The binder, an antibody Fv, covered a surface of translation initiation factor 2 subunit beta made largely of loops. One stretch of loop mixed polar and hydrophobic side chains, a helix lay alongside it, and further loops presented cysteines and charged residues.

Target sequence: MSEDYEKLLDRALEQVPKAVLESSRFQIPEAEVAIVGNRTILRNFRSIASALNREPEHLIKYLLRELGVAGNIEGTQAVFQGKFLNTAVDERIRRYVEEFVLCRECGKPDTRLERRERFYILRCEACGARASMRSV

Starting Fv: VH: QVQLRESGPGLVKPSQTLSLTCTVSGDSVTEGGRAWNWIRQRPGRGLEWIGYILSSGRTKYNPSLRSRIAISLETAKNQLSLRLSSVSAADTAIYYCARQRRNFVGNIYVTFFDFWGQGTLVTVSS VL: DIQMTQSPSSLSASVGDRVTITCRASHNIGIFLNWYQQKPGKAPKLLIYAASTLQSGVPSRFSGSGSRTDFTLTISSLQPEDFAAYYCQQSDGLPYTFGQGTRLEIK

Every structure and outcome described here was computed, and none of the binders was made or assayed. The prefixes H: and L: mark the heavy and light chains, and unprefixed residues belong to the target. Numbering runs sequentially along each chain and follows no antibody scheme. Each mutant was built on and compared with the incumbent, the best design up to that point.

## Mutant 1

H:Ala35Asp, in CDR-H1, came out far ahead of the starting design in the prediction. The alanine had made no lasting contact, whereas the aspartate formed a salt bridge with Lys108. That lysine lay close to H:Arg102, so an acid probably eased a crowding of positive charge. Elsewhere, H:Leu54 moved from Cys106 to Cys127, H:Ser55 lost its hydrogen bond to Glu105, and the CDR-L3 backbone gained hydrogen bonds to Ser24. This mutant became the incumbent.

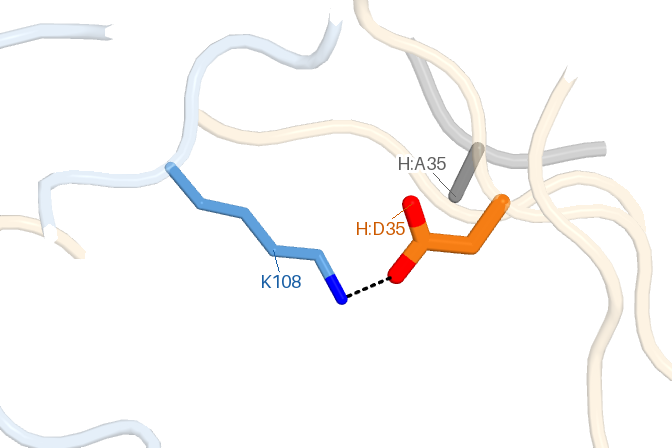
H:Ala35Asp is shown with Lys108, with the old side chain in gray, the new one in orange and target residues in blue. The close-ups each come from a single predicted structure, whose polar contacts are dashed; the text goes by what most predictions agree on, which may be fewer bonds.

## Mutant 2

With H:Gly32Leu, also in CDR-H1, the design ranked far worse. The glycine had only grazed Glu105, and the leucine packed against it. A greasy side chain is a poor partner for a carboxylate, and the loop may also have needed the flexibility of glycine. The substitution was dropped.

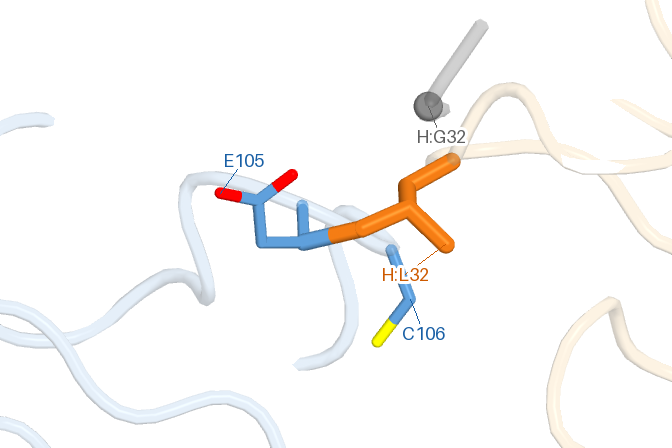
H:Gly32Leu is shown with Glu105 and Cys106.

## Mutant 3

H:Asn107Leu in CDR-H3 and L:Gly93Val in CDR-L3 together ranked better. Leucine gave up the asparagine's side-chain hydrogen bond to the Ile28 backbone but kept the bond between the two main chains. Its packing extended from Ile28 to Glu30 and Asp90. The valine only brushed Leu21 and Ser23, as the glycine had brushed Ser24. The wider leucine contact was a plausible source of the gain, although neither substitution was tried alone. Both were carried forward.

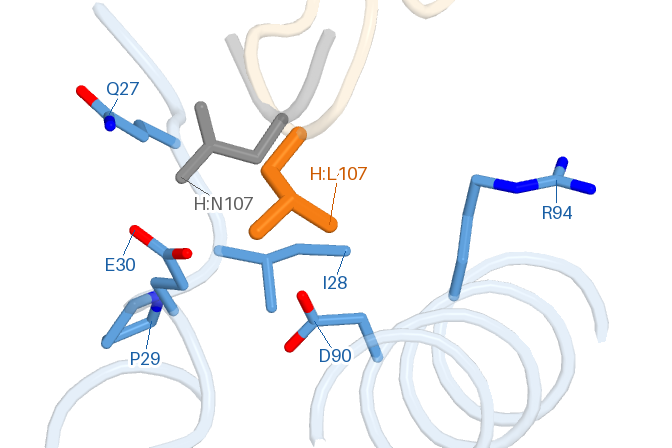
H:Asn107Leu is shown with Gln27, Ile28, Pro29, Glu30, Asp90 and Arg94.

## Mutant 4

Pairing H:Gly33Ser in CDR-H1 with L:Ile29Lys in CDR-L1 put the design behind in the prediction. Serine preserved the glycine's main-chain hydrogen bond with Glu105 and added nothing new. The lysine placed a positive charge near Arg25, which isoleucine had scarcely reached. Repulsion was a likely cost, but a penalty for replacing the glycine could not be excluded. Neither was kept.

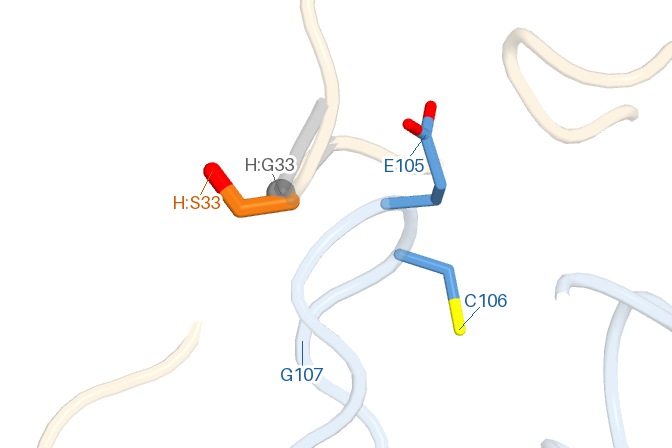
H:Gly33Ser is shown with Glu105, Cys106 and Gly107, with the old binder superposed on the new pose.

## Mutant 5

L:Asp92Glu, in CDR-L3, ranked worse. Both acids formed a salt bridge with Arg25. Aspartate had also hydrogen-bonded to Ser23 through its side chain and backbone, whereas glutamate bonded to Ser24 through its backbone and packed against Arg25. L:Val93 gained contact with Glu22. Since the charge was unchanged, the longer, more flexible side chain may have fitted less well. The aspartate stayed.

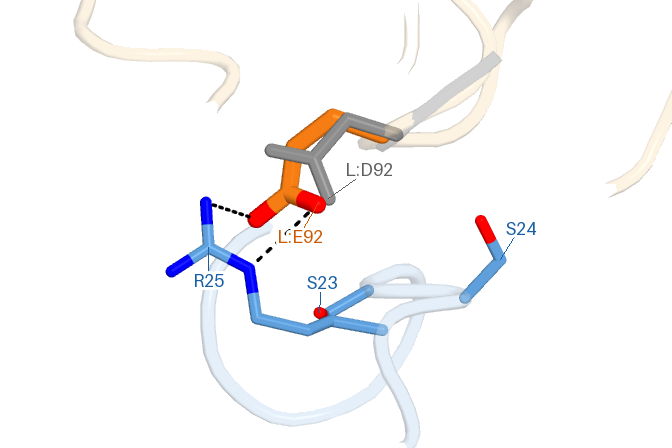
L:Asp92Glu is shown with Ser23, Ser24 and Arg25, with the old binder overlaid on the new pose.

## Mutant 6

Two conservative CDR-H2 substitutions, H:Leu54Ile and H:Arg58Lys, came out ahead in the prediction. Leucine had rested on Cys127, and isoleucine reached Cys106 as well, a suitable match between aliphatic and sulfur-containing side chains. Lysine lay against Cys127 as arginine had. H:Arg102 gained a hydrogen bond to the Cys106 backbone, while H:Asp35 lost its salt bridge with Lys108. A closer fit around the cysteines may have outweighed that loss. The pair entered the incumbent, with the credit undivided.

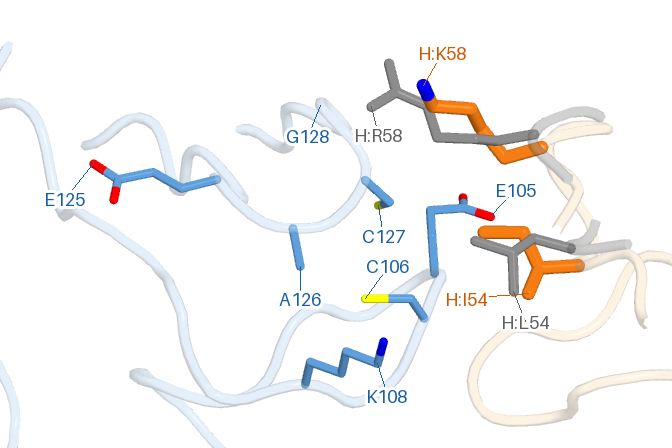
H:Leu54Ile and H:Arg58Lys are shown with Glu105, Cys106, Lys108, Glu125, Ala126, Cys127 and Gly128.

## Mutant 7

H:Arg102Val, in CDR-H3, fell far behind in the prediction. Arginine had bonded to the Cys106 backbone despite the nearby charge of Lys108, while valine found no stable partner and the pose shifted. The H:Asp35 salt bridge returned and CDR-H1 gained main-chain hydrogen bonds, but H:Ser55 lost its bond to Glu105, which it had by then recovered. H:Phe104 left Glu98, and H:Tyr109 stopped packing against Gly107. The arginine's reach apparently mattered more than the repulsion, and it was retained.

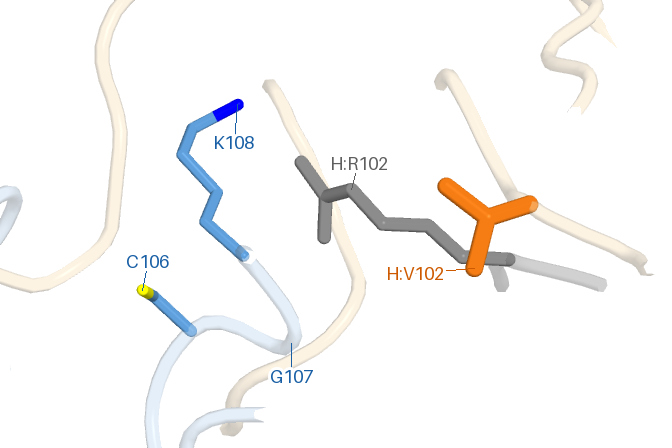
H:Arg102Val is shown with Cys106, Gly107 and Lys108.

## Mutant 8

The combination of H:Tyr52Trp in CDR-H2 and H:Leu107Val in CDR-H3 ranked far worse. Tryptophan lay against Lys108, which tyrosine had hardly contacted in the incumbent. The shorter valine kept the Ile28 and Glu30 contacts but traded Asp90 for Gln27. The H:Asp35 salt bridge reappeared among other new contacts, yet H:Ile54 lost Cys106 and H:Phe104 lost Glu98. Extra bulk at one site or reduced reach at the other could have been responsible, and both substitutions were discarded.

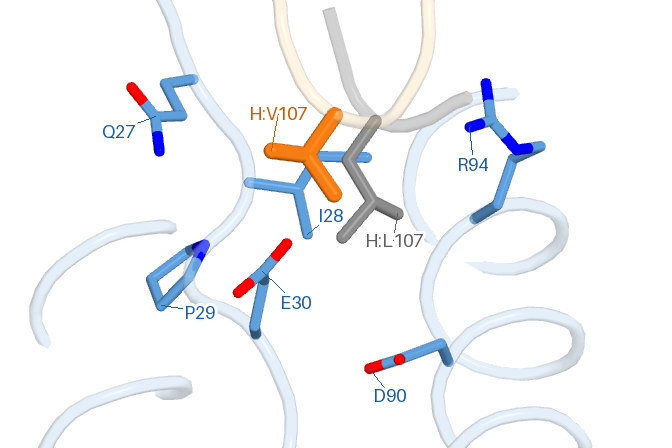
H:Leu107Val is shown with Gln27, Ile28, Pro29, Glu30, Asp90 and Arg94.

## Mutant 9

The prediction placed H:Ser55Gln in CDR-H2 with L:Asp92Lys in CDR-L3 far behind the incumbent. Glutamine exchanged the serine's hydrogen bond to Glu105 for packing against Cys106, and both H:Ile54 and H:Arg102 lost their contacts with that cysteine. Lysine still lay against Arg25, but without the salt bridge or the backbone bond to Ser24. L:Asn28 also lost its bond to Arg25. Disruption at both sites probably outweighed the gains, which again included the H:Asp35 salt bridge. The incumbent stood.

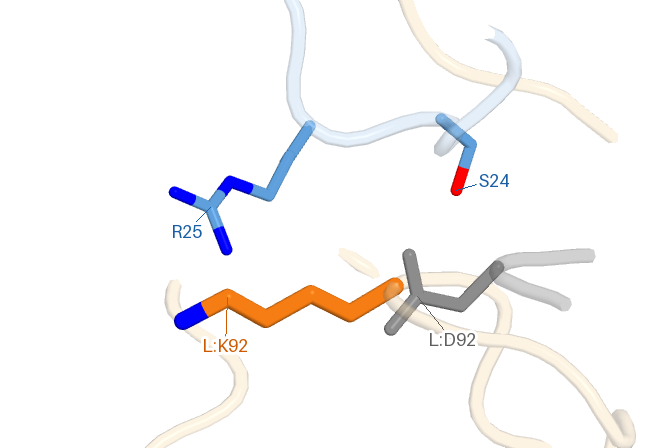
L:Asp92Lys is shown with Ser24 and Arg25.

## Mutant 10

H:Ser56Glu and H:Lys58Phe, both in CDR-H2, together ranked far worse. Serine had been at the very edge of Glu105, and glutamate pressed a second negative charge against it. Phenylalanine contacted Cys127 as lysine had, but removed a positive charge from the loop. Less favorable electrostatics was the likeliest explanation, although the two effects were not separated. A new main-chain bond between L:Leu94 and Glu22 did not compensate, and the pair was dropped.

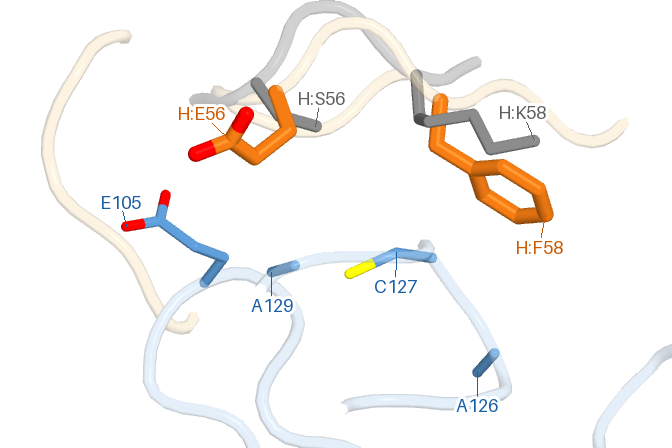
H:Lys58Phe and H:Ser56Glu are shown with Glu105, Ala126, Cys127 and Ala129.

## Mutant 11

L:Phe32Tyr in CDR-L1 with L:Asp92Ile in CDR-L3 came out about level in the prediction. Tyrosine kept the ring against Arg25 and added a hydrogen bond to the Phe26 backbone. Isoleucine gave up the salt bridge but still packed against Arg25, and its backbone bonded to Ser23 and Ser24. L:Leu94 gained a bond with Glu22, while L:Asn28 lost its bond to Arg25. The salt bridge thus seemed replaceable, perhaps because the new hydrogen bonds offset it. The incumbent was kept.

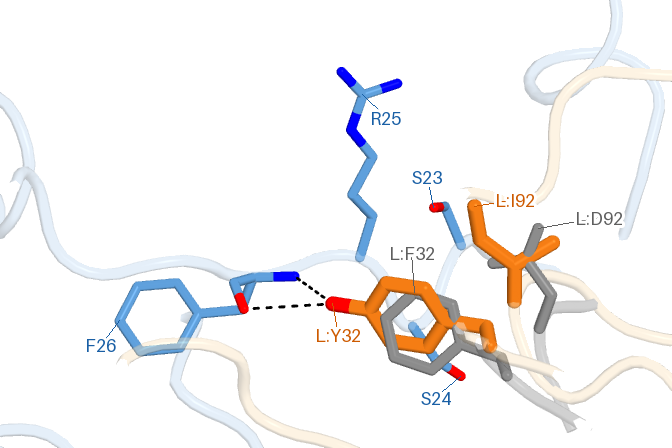
L:Asp92Ile and L:Phe32Tyr are shown with Ser23, Ser24, Arg25 and Phe26.

## Mutant 12

Introducing H:Arg102Thr in CDR-H3 and L:Gly30Arg in CDR-L1 made the design rank far worse. No reliable pose emerged, so the new contacts could not be read. Threonine, like valine, was presumably too short to replace the arginine's bond to Cys106. The new light-chain arginine, where glycine had skimmed Arg25, may have added repulsion. Neither was adopted.

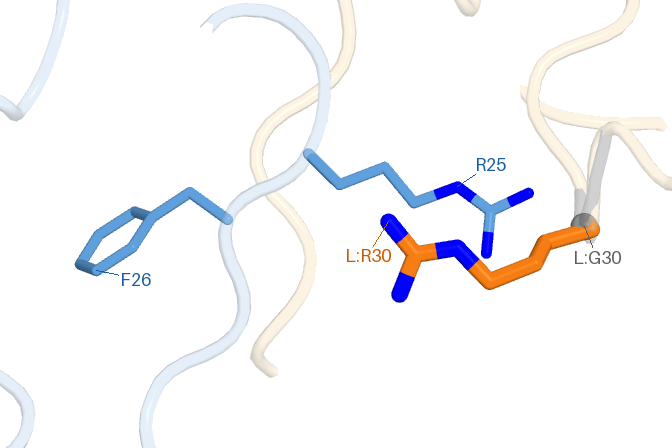
L:Gly30Arg is shown with Arg25 and Phe26, with the mutant superposed on the earlier design's pose.

## Mutant 13

H:Ile108Glu, in CDR-H3, came out far behind in the prediction. Glutamate kept the isoleucine's packing against Gln27 and added a hydrogen bond to it, and L:Leu94 gained contact with Glu22. These contacts did not explain the result. Possibly the charge was costly to bury, or the branched isoleucine helped to shape the loop. The isoleucine remained.

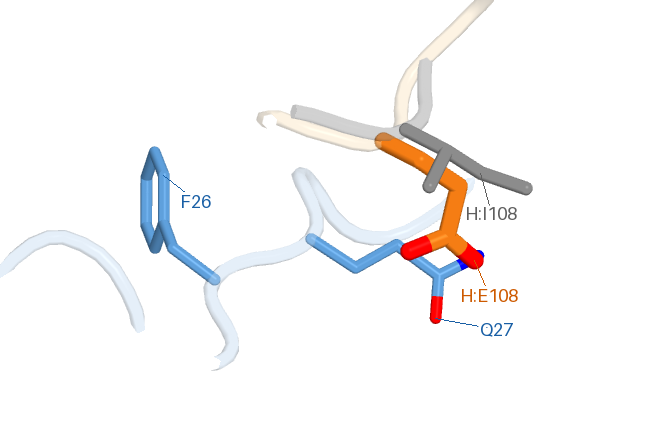
H:Ile108Glu is shown with Phe26 and Gln27.

## Mutant 14

With H:Arg102Trp, in CDR-H3, the design ranked worse. Tryptophan packed against Lys108, and the H:Asp35 salt bridge returned, but the hydrogen bond to the Cys106 backbone was gone. The setback was smaller than with valine, suggesting that a large side chain recovered part of the arginine's contribution. The substitution was not kept.

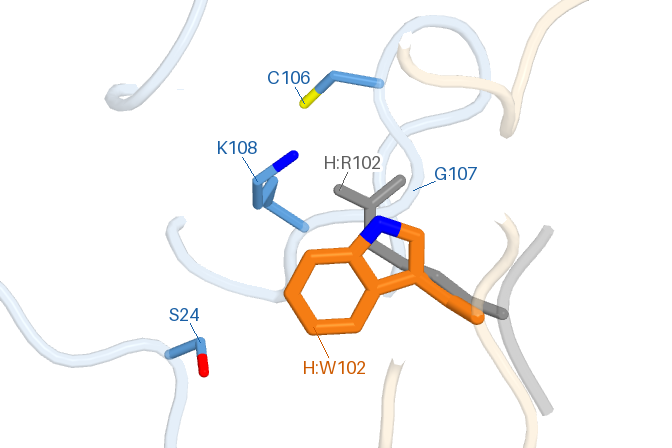
H:Arg102Trp is shown with Ser24, Cys106, Gly107 and Lys108.

## The final design and the target's preferences

Mutant 6 was the best design overall. It carried H:Ala35Asp, H:Leu54Ile, H:Arg58Lys, H:Asn107Leu and L:Gly93Val, ranked far better than the start, and had a confidently predicted interface.

Final Fv: VH: QVQLRESGPGLVKPSQTLSLTCTVSGDSVTEGGRDWNWIRQRPGRGLEWIGYIISSGKTKYNPSLRSRIAISLETAKNQLSLRLSSVSAADTAIYYCARQRRNFVGLIYVTFFDFWGQGTLVTVSS VL: DIQMTQSPSSLSASVGDRVTITCRASHNIGIFLNWYQQKPGKAPKLLIYAASTLQSGVPSRFSGSGSRTDFTLTISSLQPEDFAAYYCQQSDVLPYTFGQGTRLEIK

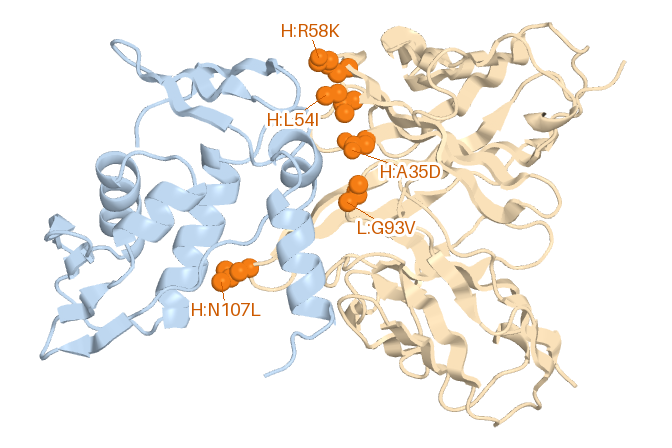
The whole final complex is shown with the target in pale blue, the binder in pale orange and the side chains that differ from the start as orange spheres.

The predictions favored a largely hydrophobic CDR-H3 whose backbone paired with Phe26 and Ile28. H:Leu107 reached Ile28, Glu30 and Asp90, and H:Ile108 covered Gln27. Two aromatics, never varied, completed this core: H:Phe104 lay against Phe26, Ile28, Arg94, Val97 and Glu98, and H:Tyr109 against Phe26, Leu102 and Gly107.

Around Cys106 and Cys127, the favored design had aliphatic H:Ile54, basic H:Lys58 and the long hydrogen-bond donor H:Arg102. Small residues faced Glu105, namely H:Gly32, H:Gly33, H:Ser55 and H:Ser56. The acid H:Asp35 was strongly favored over alanine, although its salt bridge with Lys108 was absent from the final model and did not rescue the mutants that restored it. Arg25 was held by the L:Asn28 backbone, the ring of L:Phe32 and the short acid L:Asp92, whose replacement by isoleucine was tolerated alongside L:Tyr32.

The predictions argued against bulk near Glu105, glutamate in place of H:Ile108 and short replacements for H:Arg102. On the evidence of paired substitutions, they also disfavored an added acid beside Glu105 and added positive charge beside Arg25.